# Substitutions in an antibody Fv directed at ribosomal protein uS8

The binder covers a surface of small ribosomal subunit protein uS8 formed by a loop of charged and hydrophobic residues, the neighbouring strands and one helical arginine.

Target sequence: MTTDLLSDMLARLKNASLAKHSFTLIPYSQLNLAVVKVLKKEGYVLDYEEGNLREFPCYLKVFLRYHGWWVKKPFFSTIKRVSKPGQRIFSGYRELKKSIGPLKYDQGIAILSTSLGVMSHIKAHQLKKGGEILCYVE

Starting Fv: VH: EVQLVQSGAEVKKPGSSVKVSCKASGGIFSDYTISWVRQAPGQGLEWMGAILPKYDILNYAQKFQGRVTITADESTSTAYMELSSLRSEDTAVYYCARVYWDKNSELYWGQGTLVTVSS VL: NFMLTQPHSVSESPGKTVTISCTRSSGSIDSRNLQWYQQRPGSAPTTVIYEGSKRASGVPDRFSGSIDSSSNSASLTISGLKTEDEADYYCQSQDRSQKSVIFGGGTKLTVL

Here is the predicted structure of the unmutated complex.
Amino acid sequence: MTTDLLSDMLARLKNASLAKHSFTLIPYSQLNLAVVKVLKKEGYVLDYEEGNLREFPCYLKVFLRYHGWWVKKPFFSTIKRVSKPGQRIFSGYRELKKSIGPLKYDQGIAILSTSLGVMSHIKAHQLKKGGEILCYVE
Amino acid sequence: EVQLVQSGAEVKKPGSSVKVSCKASGGIFSDYTISWVRQAPGQGLEWMGAILPKYDILNYAQKFQGRVTITADESTSTAYMELSSLRSEDTAVYYCARVYWDKNSELYWGQGTLVTVSS
Amino acid sequence: NFMLTQPHSVSESPGKTVTISCTRSSGSIDSRNLQWYQQRPGSAPTTVIYEGSKRASGVPDRFSGSIDSSSNSASLTISGLKTEDEADYYCQSQDRSQKSVIFGGGTKLTVL
Repeated sequence: MTTDLLSDMLARLKNASLAKHSFTLIPYSQLNLAVVKVLKKEGYVLDYEEGNLREFPCYLKVFLRYHGWWVKKPFFSTIKRVSKPGQRIFSGYRELKKSIGPLKYDQGIAILSTSLGVMSHIKAHQLKKGGEILCYVE
Repeated sequence: EVQLVQSGAEVKKPGSSVKVSCKASGGIFSDYTISWVRQAPGQGLEWMGAILPKYDILNYAQKFQGRVTITADESTSTAYMELSSLRSEDTAVYYCARVYWDKNSELYWGQGTLVTVSS
Repeated sequence: NFMLTQPHSVSESPGKTVTISCTRSSGSIDSRNLQWYQQRPGSAPTTVIYEGSKRASGVPDRFSGSIDSSSNSASLTISGLKTEDEADYYCQSQDRSQKSVIFGGGTKLTVL
């Protein structure tokens, strides 16, 4: 039984990208869907579809994105869970770059859960919203 | 021909477990979602859970969480549903049903397996 | 979870048309997430309609499905009723937030 569906999704995305698959399936959750929407908006994945609605299990089909047609390389190199069920991590919008070291060098994005929804740290800063830091993607 | 053939009827005592099998033919086994649905005598349909074996994605209905285990064995093209801690209200016909994971197609149902729970 | 409410029974004469309703209690009804099943006595269910209006293989075109967003309901319509249409009919949808499959209570169709 998987108790941390976001961590499971991130592992599946990483493994499928390393294997150069065109897509992978992700267990459905509202949080997973919200994070995938941010990943698509920020260009880390190509697209997504909600799966077969007639039956279970519920899933998301996420189309992976690569660059370079001779040697395919994933659009992300790392994807890490930050906040975990046993240890949740929050940040104000002004402190985000200090909370995730690579962000102070404009490397990658953090994805946050805020009162206005799940969004990138860039969008959270524009809206002056802090929140729970879900994951980091570079 | 697509067929789902389930194991035969069973009579069980309260407190025991039952494991119903569902052997599939046609297509690549792991590419299908397999759902389990039960129907008590004179009652409607009740979903128990489902599995998509290719991606190891599984959902259980909350009512059965902790009592139901759904598994699949690709080498035998067989799915299983095990229900533990049986009670008299678990007396029902248990159906498996499958559909291809990525297509607009109809659900195919097995013939049903009667499980009777009595002392 | 939401509920799907169907009439307990409907009846009609051969050759006539019957409509079976399926009303969702909360949240918006979604055609991508609405199926109809037929179950004759002593038999397993079979799919009649999937995705709100698409007929399953081998289902006559006198069976049709529709969605009415204003009443938050789905309908199964059977025209040119035949005695072999006598069965129980179930609508089914999915509650994604609770990761559960919801069936309607079923409608017994009698052809008199």

Binder residues are labelled heavy or light and numbered sequentially along each chain; unlabelled residues belong to the target. The loop spans Asn52 to Cys58, and Phe23, Leu25 and Pro27 form a hydrophobic strand patch. All structures and outcomes come from prediction, not measurement. Each step is compared with the baseline, the best design up to that point.

## 1. Light p.Val101Trp

The light p.Val101Trp variant is predicted to bind worse and is set aside. Light Val101, in CDR-L3, rests against Phe56, whereas the tryptophan variant cannot be placed reliably. The indole may be too large for this space.

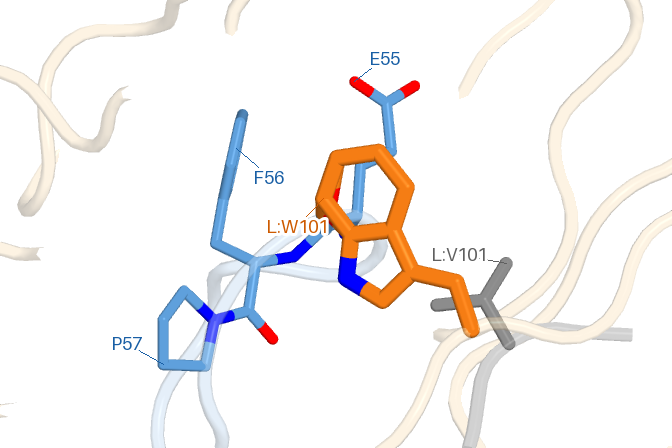
Light p.Val101Trp, with the old side chain in gray, the new in orange, and target Glu55, Phe56 and Pro57 in blue. Dashes in these pictures mark polar contacts in a single prediction; the text follows the consensus of the predictions, so the two can differ.

## 2. Heavy p.Ile57Leu

Heavy p.Ile57Leu improves predicted engagement and enters the baseline. This CDR-H2 residue keeps its contacts with Leu25, Pro27 and Pro57 and now also reaches Tyr59. Moving the branch point outward plausibly fits the same hydrophobic bulk more closely to the patch.

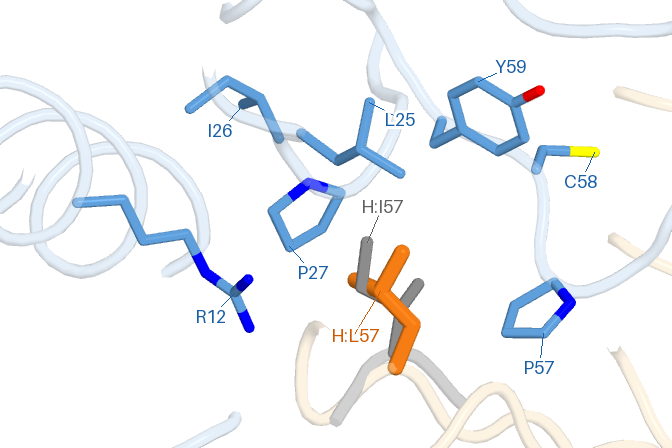
Heavy p.Ile57Leu beside target Leu25, Pro27, Pro57 and Tyr59.

## 3. Heavy p.Tyr55Gln and light p.Asn33Ile

Next to the baseline, the variant with heavy p.Tyr55Gln and light p.Asn33Ile is modelled to bind far worse, and both are dropped. Beforehand, heavy Tyr55 touches Leu25 and hydrogen-bonds through its backbone to Arg12, while light Asn33 touches Leu53. No dependable structure emerges afterwards. Losing either the aromatic ring or the light-chain amide could be responsible.

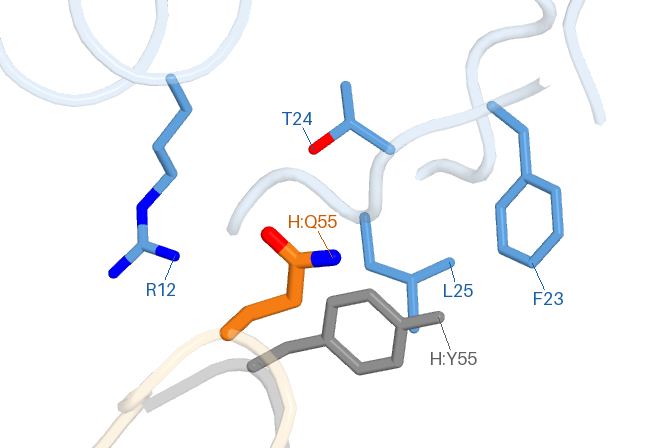
Heavy p.Tyr55Gln beside target Arg12, Phe23, Thr24 and Leu25.

## 4. Light p.Arg96Ile

Once light p.Arg96Ile is introduced, expected binding becomes much weaker, so arginine stays. In CDR-L3 it lies against Tyr28, Leu53 and Cys58; the variant's position on the target is uncertain. A short, branched hydrocarbon probably lacks the reach or polarity needed here.

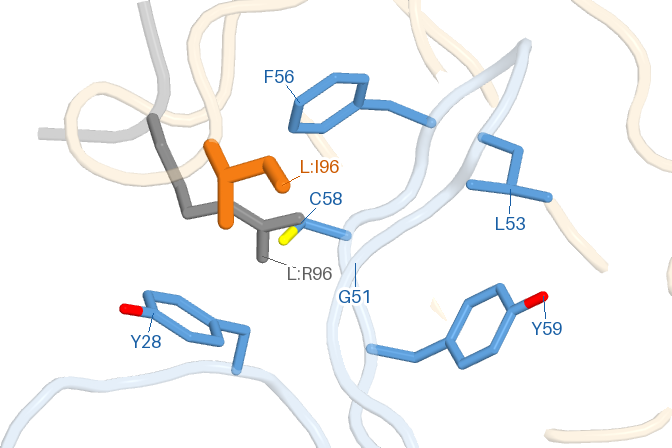
Light p.Arg96Ile beside target Tyr28, Leu53 and Cys58.

## 5. Heavy p.Tyr55Phe and heavy p.Val99Ser

Together, heavy p.Tyr55Phe and heavy p.Val99Ser make the Fv a better predicted binder, and both are carried forward. Heavy Phe55 retains the Leu25 contact and the backbone bond to Arg12, and adds Phe23 and Thr24. In CDR-H3, heavy Ser99 trades valine's packing against Glu55 for a hydrogen bond to Arg54.

The Fv also shifts on the target: heavy Trp47 moves from Phe56 to Glu55, heavy Leu52 meets Phe56, and heavy Leu57 leaves Pro57 and Tyr59. A less polar ring may suit the strand and a small hydroxyl the charged loop, but neither substitution can be credited alone.

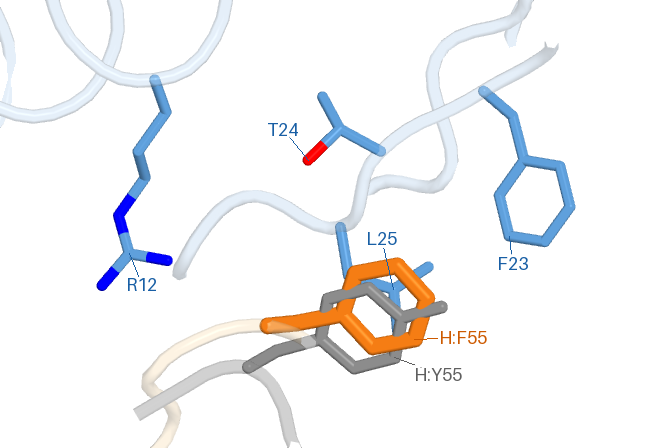
Heavy p.Tyr55Phe beside target Arg12, Phe23, Thr24 and Leu25.

## 6. Heavy p.Thr33His

In predicted binding, heavy p.Thr33His is a setback and is not kept. Threonine and histidine both touch Glu55 and Phe56 from CDR-H1, but the bond between heavy Ser99 and Arg54 disappears. The larger ring may disturb the seating of the target loop.

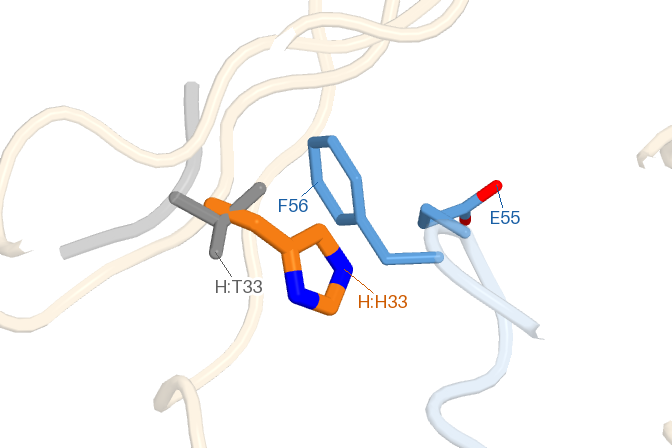
Heavy p.Thr33His beside target Glu55 and Phe56.

## 7. Heavy p.Ser105Thr

For heavy p.Ser105Thr, computed binding is about the same, and the baseline stands. Either residue hydrogen-bonds to Arg54 through its own backbone, which likely explains why an added methyl matters little.

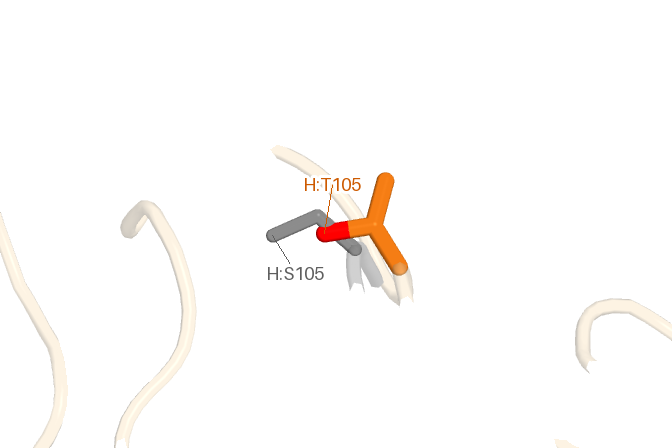
Heavy p.Ser105Thr, with no target residue near enough to be drawn.

## 8. Heavy p.Ser35Arg

The outcome of heavy p.Ser35Arg is a large loss in predicted engagement, so serine is retained. Heavy Ser35 hydrogen-bonds to Glu55. Arginine forms a salt bridge there but brings its positive charge close to Arg54, and heavy Leu57 loses Leu25 and Pro27. Repulsion and bulk appear to outweigh the new ion pair.

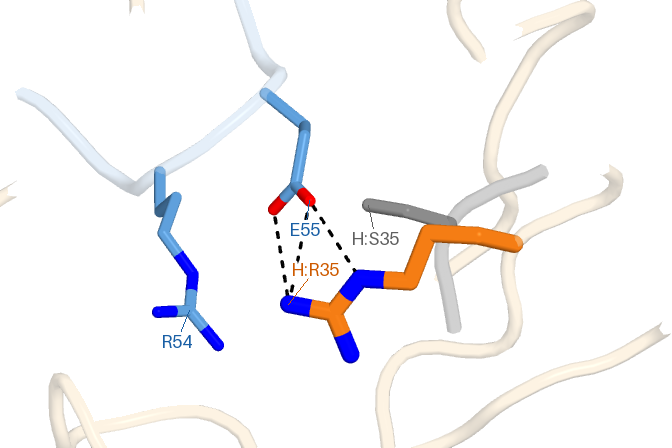
Heavy p.Ser35Arg beside target Arg54 and Glu55.

## 9. Heavy p.Asn104Phe

Compared with the baseline, heavy p.Asn104Phe is predicted to bind far worse and is discarded. Heavy Asn104 contacts Leu53 and Arg54 and hydrogen-bonds to the latter's backbone. Phenylalanine leans on Asn52 and Arg54 but cannot make that bond, and heavy Ser99 loses its own bond to Arg54. Packing seems a poor replacement for these polar links.

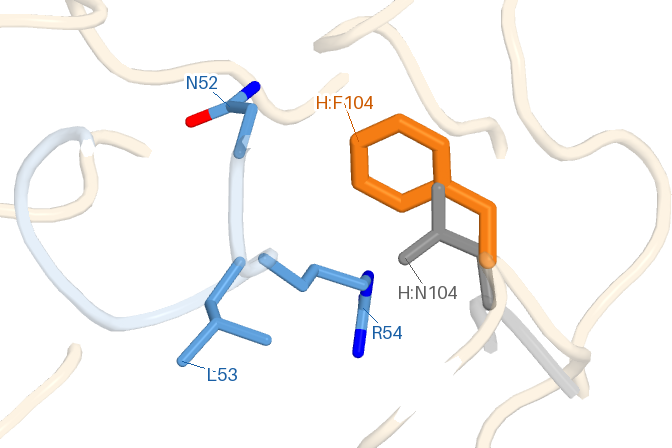
Heavy p.Asn104Phe beside target Asn52, Leu53 and Arg54.

## 10. Light p.Arg96Met

With light p.Arg96Met, the Fv becomes a weaker binder in the model, leaving the baseline unchanged. Light Arg96 at this stage hydrogen-bonds to the Pro57 backbone, whereas methionine only grazes Cys58. Length without a hydrogen-bond donor is apparently insufficient.

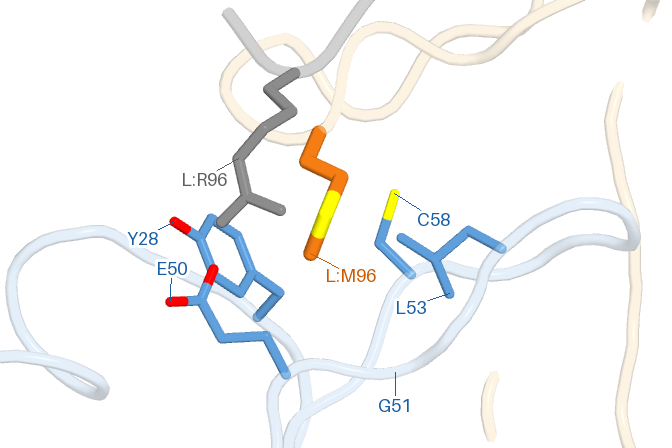
Light p.Arg96Met near target Tyr28, Glu50, Leu53 and Cys58, with the old binder laid onto the new pose.

## 11. Heavy p.Ser99Phe

Heavy p.Ser99Phe makes computed binding much worse and is rejected. The ring touches Leu53, Glu55 and Phe56 but gives up serine's hydrogen bond to Arg54, while heavy Thr33 and heavy Ala50 lose Glu55. This suggests that a small polar residue fits better against the loop.

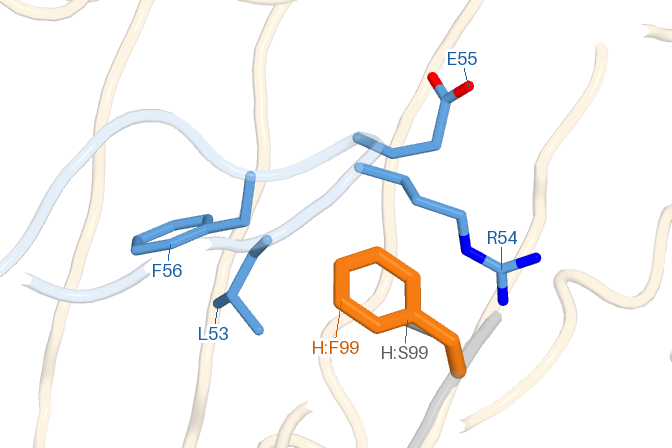
Heavy p.Ser99Phe near target Leu53 to Phe56, with the old binder superimposed on the new pose.

## 12. Heavy p.Asp56Asn

For predicted binding, heavy p.Asp56Asn is neither a clear gain nor a clear loss, and aspartate remains. Both residues bond to Arg12 through their backbone, so the negative charge seems dispensable despite the nearby arginine.

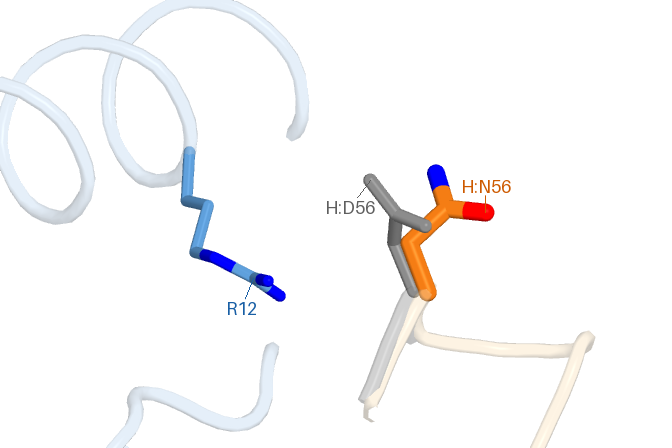
Heavy p.Asp56Asn beside target Arg12.

## 13. Light p.Gln94Asn

The light p.Gln94Asn variant is expected to bind better and becomes the baseline. The shorter CDR-L3 amide preserves the Pro57 contact and the hydrogen bonds to Asn52 and the backbones of Leu53 and Arg54. It adds packing against Arg54, and light Arg96 gains Cys58. A closer fit to the loop may outweigh the loss of some heavy-chain contacts with Glu55 and Phe56.

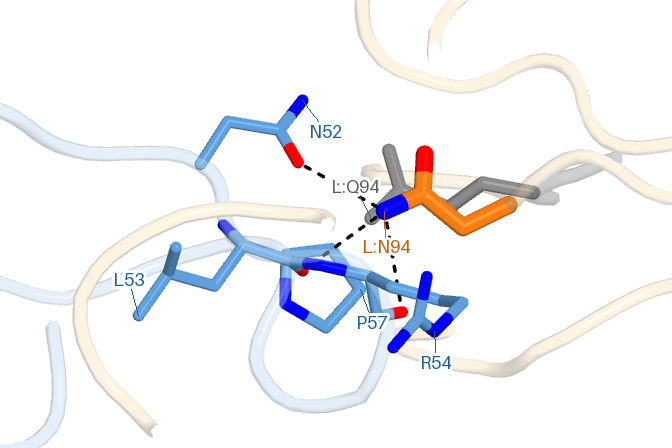
Light p.Gln94Asn beside target Asn52, Leu53, Arg54 and Pro57.

## 14. Light p.Arg96Leu

Light p.Arg96Leu brings a large drop in modelled engagement and is not adopted. Arginine's bond to the Pro57 backbone and its contact with Cys58 give way to packing against Leu53. Heavy Ser99 and heavy Asn104 also lose hydrogen bonds to Arg54. As with isoleucine and methionine, the missing polar tip is a likely cause.

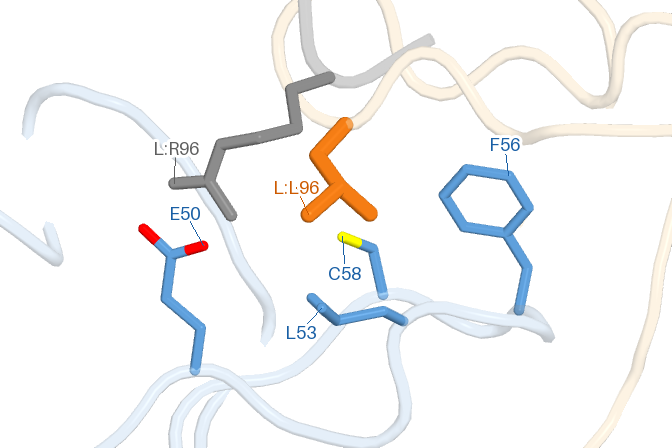
Light p.Arg96Leu near target Glu50, Leu53, Phe56 and Cys58, with the old binder overlaid on the new pose.

## 15. Heavy p.Trp101Phe

Relative to the baseline, heavy p.Trp101Phe is predicted to bind worse, so tryptophan stays. Its indole spans Phe23 and Leu25, while phenylalanine reaches only Phe23, and heavy Asn104 loses the bond from its backbone to Arg54. The smaller ring probably covers too little of the patch.

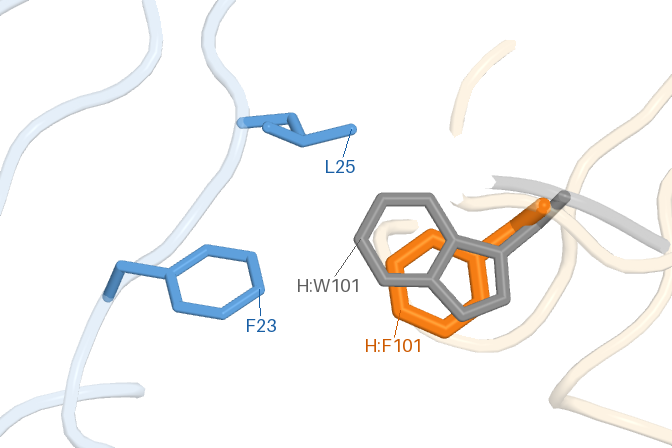
Heavy p.Trp101Phe beside target Phe23 and Leu25.

## Resulting design and target preferences

The best design combines heavy p.Tyr55Phe, heavy p.Ile57Leu, heavy p.Val99Ser and light p.Gln94Asn. It is predicted to bind far better than the start, with a confidently modelled interface.

Final Fv: VH: EVQLVQSGAEVKKPGSSVKVSCKASGGIFSDYTISWVRQAPGQGLEWMGAILPKFDLLNYAQKFQGRVTITADESTSTAYMELSSLRSEDTAVYYCARSYWDKNSELYWGQGTLVTVSS VL: NFMLTQPHSVSESPGKTVTISCTRSSGSIDSRNLQWYQQRPGSAPTTVIYEGSKRASGVPDRFSGSIDSSSNSASLTISGLKTEDEADYYCQSNDRSQKSVIFGGGTKLTVL

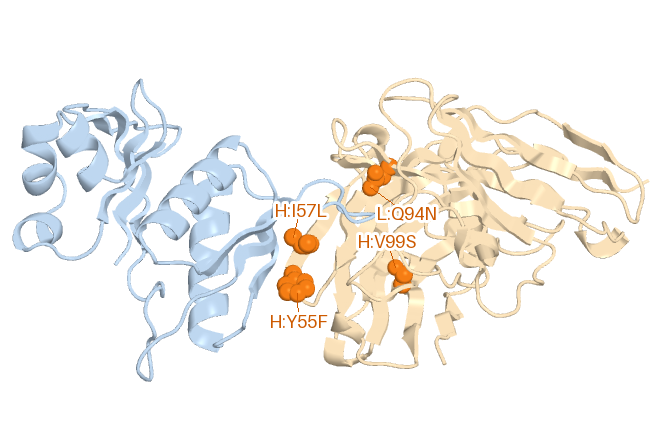
The final complex, with the target in pale blue, the binder in pale orange and side chains that differ from the start as orange spheres.

Over the strand patch, the predictions favor hydrophobic cover: tryptophan at heavy 101, leucine at heavy 57 and probably an aromatic ring at heavy 55, a position changed only alongside another. Heavy 56 and heavy 105 interact through their backbones and tolerate conservative substitution.

Along the loop, especially around Arg54, they favor compact hydrogen-bonding residues: serine at heavy 35 and heavy 99, and asparagine at heavy 104 and light 94. Light 96 prefers arginine to every hydrophobic replacement tried. The predictions argue against added bulk at heavy 33 or light 101, a new positive charge beside Arg54, and aromatic rings in place of hydrogen bonds to the loop.